Designing a minibinder against adenine methyltransferase

This site on adenine methyltransferase posed a mixed chemical problem. An exposed strand needed backbone hydrogen-bond partners, nearby hydrophobic side chains needed cover, and the charged residues around them needed water or a polar partner. The structures and binding changes described here were all predicted by computation, and none was measured.

Target sequence: MSWSEDKLFSSKKQDWGTPWSFFNKINDEFNFVLDAAASAENHKCVLYLTRNALSLPWHKISRGEAVWLNPPYGREVGKWIEKSYWESTKGCTVVCLTFARTDTKWWHDWAMRAAEIRLVRGRIKFQKAPNSAPAPSCLLIFDEKRRTPRFSAMER

Starting binder, 66 residues: MSRRELRREARRLQRLLEDLVPYFADPDASASSRKPRRTRRVSSDGRWVRYEVRVDGVVGVVEVPL

Co-folded model of the target and the binder:
């Protein structure tokens, strides 16, 4: 394997994970088969990506089934949201948990292309985080099969 | 889960990962280095066996209760 084994793909360990109680409610609806941004210590699906996820074909890996995404938060979030949109145009559903940063360029360029934006009431307490989330959270549901975009809500 | 169900899932996962090999291909890389790696580990509490299939950045995991 000549591509990137020796690259430091991530110099930071992200221990912040979605609480299982929150994930399970969503998984009951979508039946996720792939966790697109994960690690051996923090993954929600039996099939998960640890590196190079933005260059991999999620729709082929999931075989058209639903993909869970809790992206690393920071200045790269927009790339993950963009990828989610493009993968959904190729035949899979992508459900992304992210902060509701409605003021950002990536929100208007990509998040607003979701078929559903589901607002989370309350603040999520991420696993191993010292405090509840610093901002409101939402689910971006990318699914080309839905014809009418909508807003909805759920409890944390 | 039965041992038969576990084998079925492992074979399904292996076929999925093998279909992905062309996306990892580097024209300069040896073809033999693209083979899936499999590992088997018992959990630290002894309650689960974990089967892992890895090709590069893609990992599939099946955990079976003992």
């Amino acid at each position: 394997m000549s591509w990137s084994e020796d690259k430091l793909f991530s110099s930071k360990k992200q221990d912040w994970g979605t609480p299982w109680s929150f994930f399970n409610k969503i998984n009951d609806e979508f039946n996720f088969v792939l966790d697109a941004a994960a690690s051996a210590e923090n993954h929600k699906c039996v099939l998960y990506l640890t590196r190079n996820a933005l260059s991999l074909p999620w729709h082929k890996i999931s075989r058209g089934e639903a993909v869970w995404l809790n992206p690393p938060y920071g200045r790269e979030v927009g790339k993950w949201i963009e990828k989610s949109y493009w993968e959904s145009t190729k035949g899979c559903t992508v459900v992304c948990l992210t902060f509701a940063r409605t003021d950002t360029k990536w929100w208007h360029d990509w998040a607003m292309r979701a078929a559903e934006i589901r607002l989370v009431r309350g603040r999520i307490k991420f696993q191993k985080a010292p405090n509840s989330a610093p901002a409101p959270s939402c689910l971006l549901i990318f699914d080309e099969k839905r014809r009418t975009p909508r807003f909805s809500a759920m409890e944390r | 889960m039965s041992r038969r169900e576990l084998r079925r899932e492992a074979r399904r996962l292996q076929r999925l990962l093998e279909d992905l090999v062309p996306y990892f291909a580097d024209p300069d890389a040896s073809a033999s280095s693209r083979k899936p790696r499999r590992t088997r580990r018992v959990s630290s509490d002894g309650r689960w066996v974990r089967y892992e299939v890895r090709v590069d950045g893609v990992v599939g995991v099946v955990e079976v209760p003992l």

The binder's third strand and the loop before it paired with the target's backbone, joining binder G57, V59 and V61 to target T50, Y48 and V46, respectively. Alongside, binder L16, L20 and Y23 on the first helix lay against target R63, I61 and K60.

Trial 1 made V61A in the third strand, where the valine both packed against target V46 and bonded to its backbone. Introducing V61A increased the binder's predicted affinity, and the variant became the current lead. The backbone bond survived, binder L13 and V62 took over the packing on target V46, and binder R50 gained a hydrogen bond to target H43. The smaller side chain probably let its neighbors settle closer.

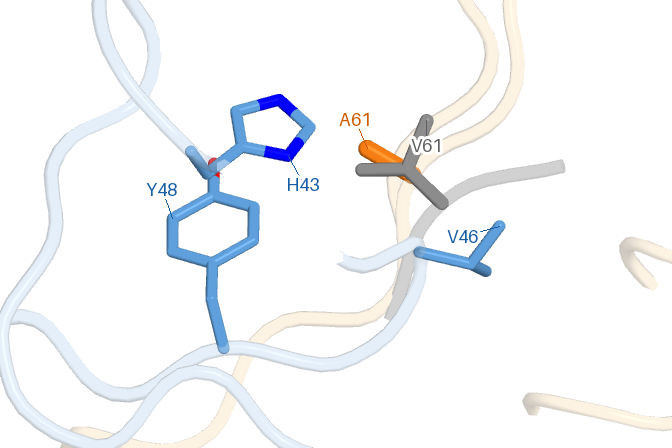
V61A beside target H43, V46 and Y48, with the old side chain gray, the new one orange and target residues blue. Dashes in these pictures mark polar contacts in a single prediction; the text counts only contacts that most of the models share.

Trial 2 made L16W+G60K. Binder L16 had rested on target R63, and G60, in the third strand, had grazed target V46 and L47. In predicted binding, the pair made the binder far inferior to the current lead. No reliable bound arrangement emerged. Either larger side chain could have crowded the interface.

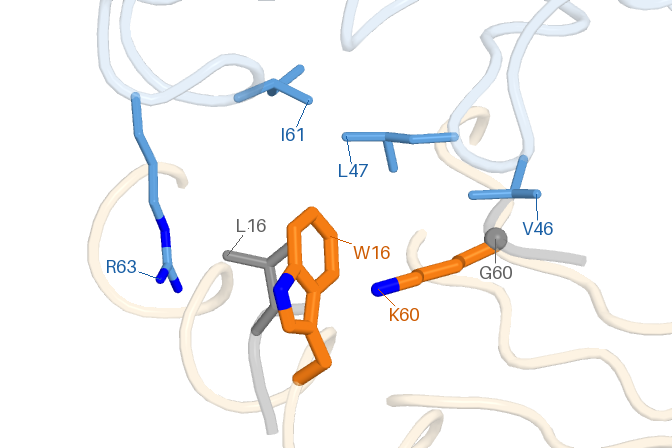
L16W+G60K with target V46, L47, I61 and R63.

Trial 3 changed the second strand with E52L, replacing a glutamate that only brushed target A40 and Y48. The modelled hold on the target was looser. The variant could not be placed with confidence, and the glutamate's faint contacts did not explain the loss.

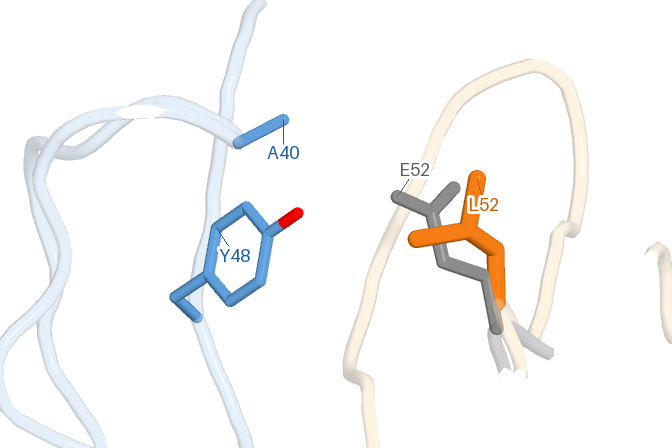
E52L, overlaid on the earlier pose, near target A40 and Y48.

Trial 4 made L16A+V58F. Binder L16 had leaned on target R63, while V58 in the third strand had packed against target L49 and I61. Computed binding afterward was much weaker, and the binder's position was uncertain. The ring may have been too bulky, or alanine may have given up useful helix packing.

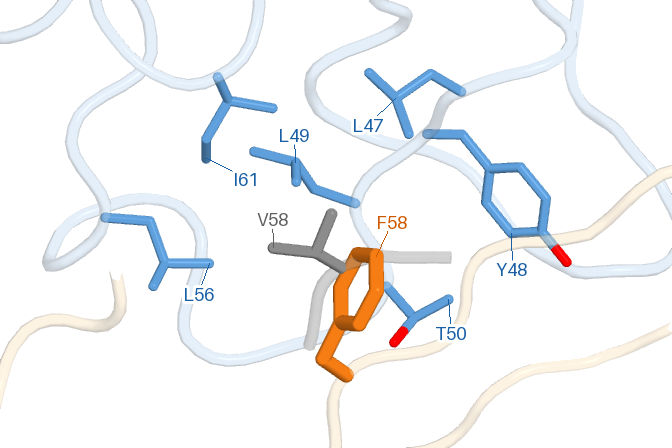
V58F, overlaid on the earlier pose, among target L47, Y48, L49, L56 and I61.

Trial 5 made E9I+L16H in the first helix, where E9 had no lasting target contact and L16 lay against target R63. Introducing the pair raised the predicted affinity, and both edits were carried forward. Binder H16 hydrogen-bonded to target W3, R63 and the backbone of I61, and packed against W3, L47 and R63. Binder I9 grazed target W3, binder R12 and L13 packed against it, and R12 also reached target M1. Histidine's ability to combine packing with hydrogen bonding plausibly helped, though neither edit was tested alone.

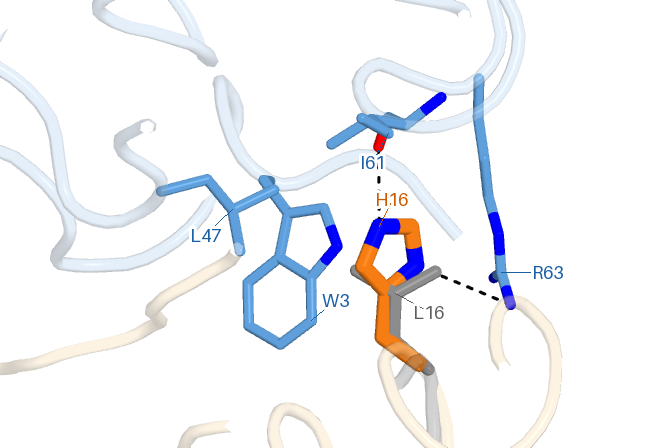
L16H, with the old binder overlaid on the new pose, beside target W3, L47, I61 and R63.

Trial 6 made E5A+I9L in the same helix. Binder E5 had no steady partner, and I9 only skimmed target W3. For binding the target, the pair was predicted to be superior, and this variant became the current lead. Binder A5 still had no partner, L9 brushed target V46, and binder R54 gained a hydrogen bond to target T50. The packing of binder R12 and L13 on the target's N-terminal residues disappeared. A small shift in seating may have mattered more than direct contact by either new residue.

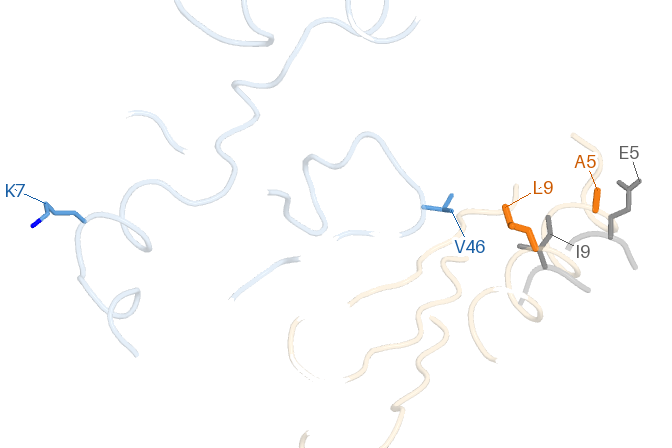
E5A+I9L with target K7 and V46.

Trial 7 made E52W, at the second-strand glutamate that now lightly touched target Y48. The predicted effect was a far looser hold, with no dependable pose. Since leucine had also lost ground, this position may have preferred a charged or polar side chain to a hydrophobic one.

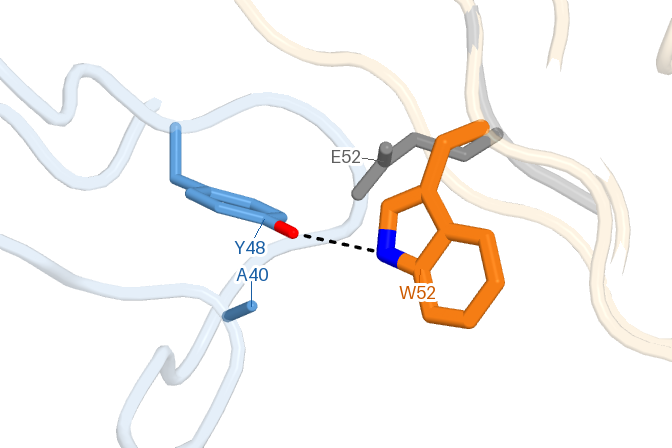
E52W near target A40 and Y48.

Trial 8 made V58I, enlarging the strand residue that sat against target L49 and I61. Binding after this edit was predicted to be weaker. The isoleucine kept those contacts and added target L56, and binder L20 reached target K60. Binder R54, however, lost its hydrogen bond to target T50, while also moving clear of the like-charged target R51. The extra bulk may have nudged the sheet out of position despite the added packing.

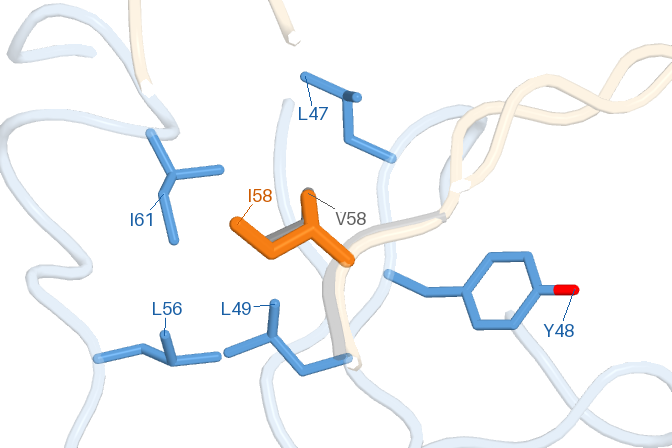
V58I among target L47, Y48, L49, L56 and I61.

Trial 9 made D19R+V58I. Binder D19 on the first helix had formed a salt bridge with target R63, and V58 had contacted target L49 and I61. Introducing both lowered the computed affinity. Binder R19 put a positive charge beside target R63, I58 again reached target L56, and the bond from binder R54 to target T50 was again lost. Repulsion may have contributed, but V58I alone had already produced a setback.

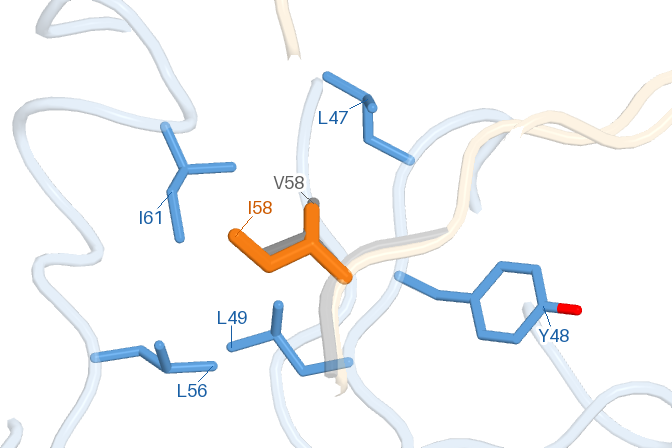
V58I, from D19R+V58I, with target L47, Y48, L49, L56 and I61.

Trial 10 made H16N+D56A. Binder H16 had packed against target L47 and R63 and hydrogen-bonded to R63 and the I61 backbone. Binder D56, in a loop, had grazed target R51, N52 and L56. In modelled binding, the pair left the binder far inferior to the current lead. N16 kept only a faint touch on target R63, and A56 on target L56. Binder G57 lost its backbone pairing with target T50, although binder R50 gained a bond to the target's A40 backbone. Weaker anchoring of the helix, the loop or both was the likely cause.

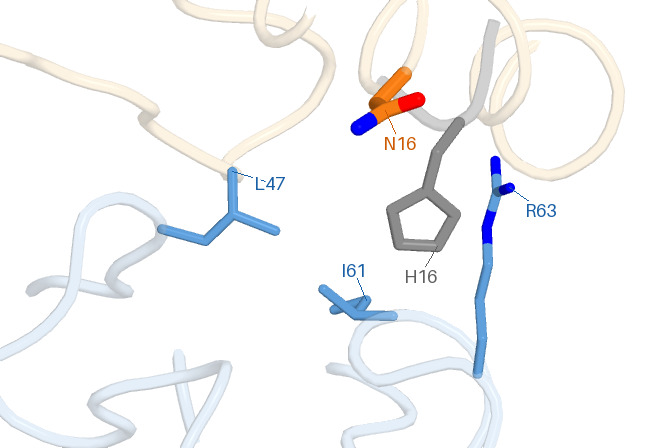
H16N beside target L47, I61 and R63.

Trial 11 made A61L, where the binder's alanine shared a backbone hydrogen bond with target V46. The expected hold became much looser, and no trustworthy pose resulted. With alanine ahead of both valine and leucine, space beside this part of the strand appeared limited.

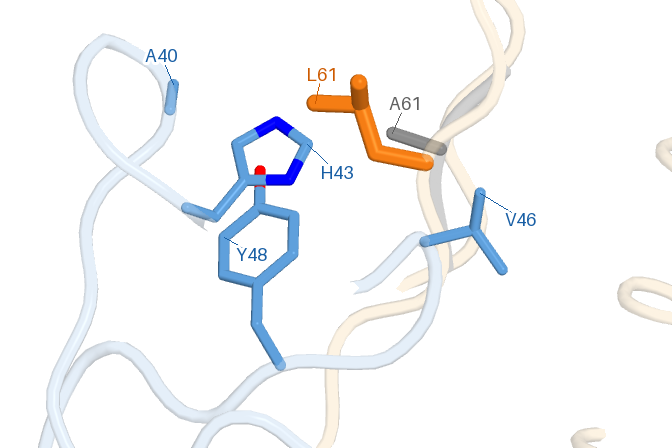
A61L, overlaid on the earlier pose, near target A40, H43, V46 and Y48.

Trial 12 made D19E+V58F, altering the binder's salt bridge to target R63 and its packing against target L49 and I61. Predicted binding afterward was far weaker, without a well-defined complex. Glutamate preserved the charge, and both variants containing F58 fared badly, so the ring was the likelier cause, though it was never isolated.

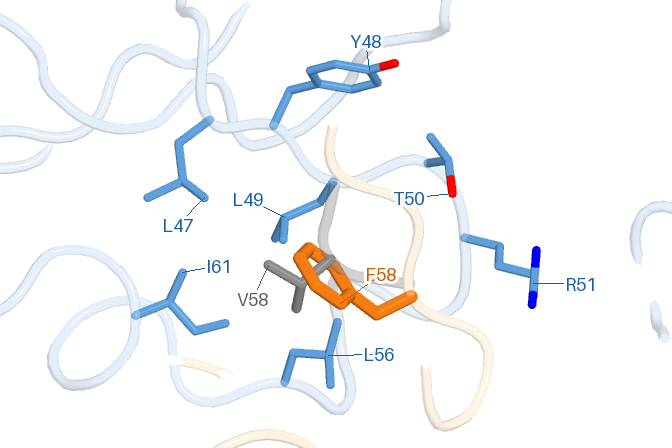
V58F, overlaid on the earlier pose, with target L47 through R51, L56 and I61.

Trial 13 made L20V+V59R. Binder L20 had packed against target I61, and V59 had met target Y48 through both backbone and side chain. Introducing the pair sharply decreased the predicted affinity. The binder's placement was unresolved. Shortening the helix residue may have cost hydrophobic contact, or the long, charged arginine may have disturbed the strand pairing.

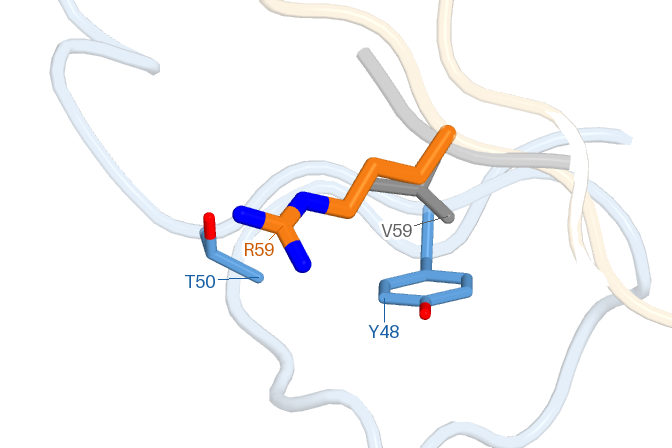
V59R beside target Y48 and T50.

Trial 14 made L6A, at a first-helix position with no persistent target contact. In predicted binding, the variant was about on par with the current lead, and it was not kept. Alanine likewise had no steady partner. Binder L20 gained packing on target K60, while binder R54 lost its bond to target T50. The position seemed to matter little to the interface.

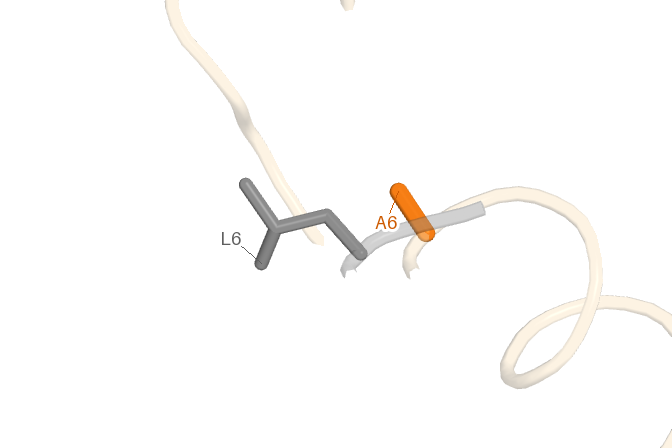
L6A, with no target residue close enough to be drawn.

Trial 15 made V59E+G60E in the third strand, where V59 paired with and rested on target Y48 and G60 skimmed target V46 and L47. The computed hold was far looser, and no credible binding geometry was found. Adjacent negative charges were probably hard to accommodate along the paired strand, and position 60 may have lacked room for a long side chain.

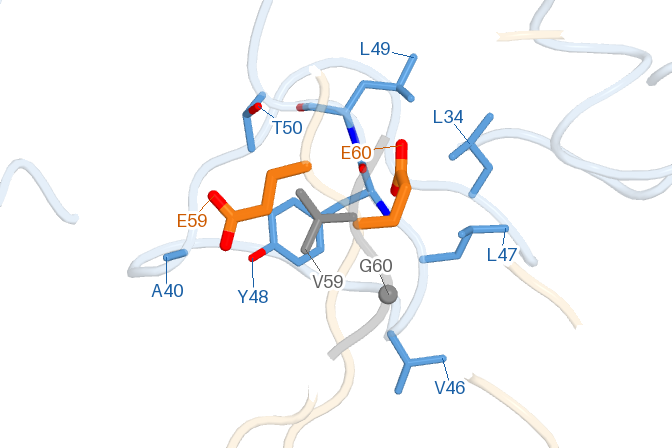
V59E+G60E, overlaid on the earlier pose, with target L34, A40 and V46 through T50.

Trial 16 made V58A, trimming the valine that lay against target L49 and I61. Binding after the edit was predicted to be stronger, and the variant became the current lead. A58 only brushed target Y48, L49, L56 and I61, but binder L17 and L20 gained packing on target L47 and K60, respectively. The salt bridge from binder D19 to target R63 was lost. Less bulk on the strand probably let the helix close in, which also fitted the results with isoleucine and phenylalanine.

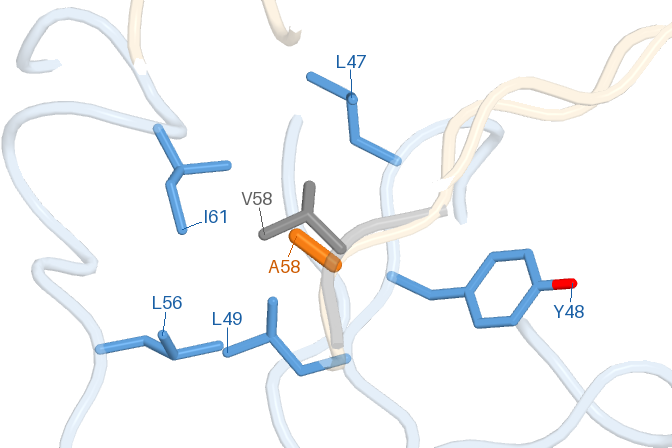
V58A among target L47, Y48, L49, L56 and I61.

The best design overall came from trial 16 and carried E5A+E9L+L16H+V58A+V61A relative to the start. Its predicted binding was far better than the starting design's, and its interface was modelled with confidence.

Final binder: MSRRALRRLARRLQRHLEDLVPYFADPDASASSRKPRRTRRVSSDGRWVRYEVRVDGAVGAVEVPL

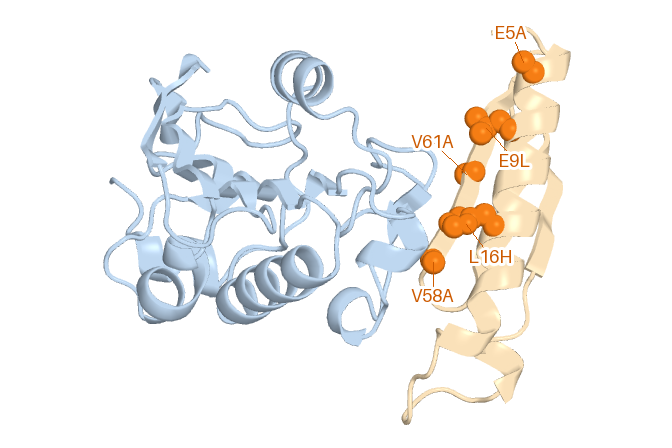
The whole final complex, with the target pale blue, the binder pale orange and side chains that differ from the start as orange spheres.

For this target, the predictions favored backbone pairing from binder G57, V59 and A61 to target T50, Y48 and V46, with small side chains along the seam. Alanine at binder positions 58 and 61 had the clearest support, each from a single edit. Valine at 59 and glycine at 60 were retained, although alternatives were tried only in pairs.

Along the binder's helix and the following loop, the favored design used L13, L17, L20, Y23 and F24 to cover target V46, L47, L56, P57, K60 and I61. Histidine at binder position 16 both packed against target R63 and bonded to the target's I61 backbone. Polar residues lined the rim, with binder R50 meeting target H43 and Y48, binder R54 meeting target T50, binder D56 meeting target R51, and binder D26 and D56 meeting target N52. The salt bridge to target R63 appeared dispensable. The predictions argued against added bulk at binder positions 58 and 61, hydrophobic replacements for binder E52 and, less certainly, long charged side chains at 59 and 60.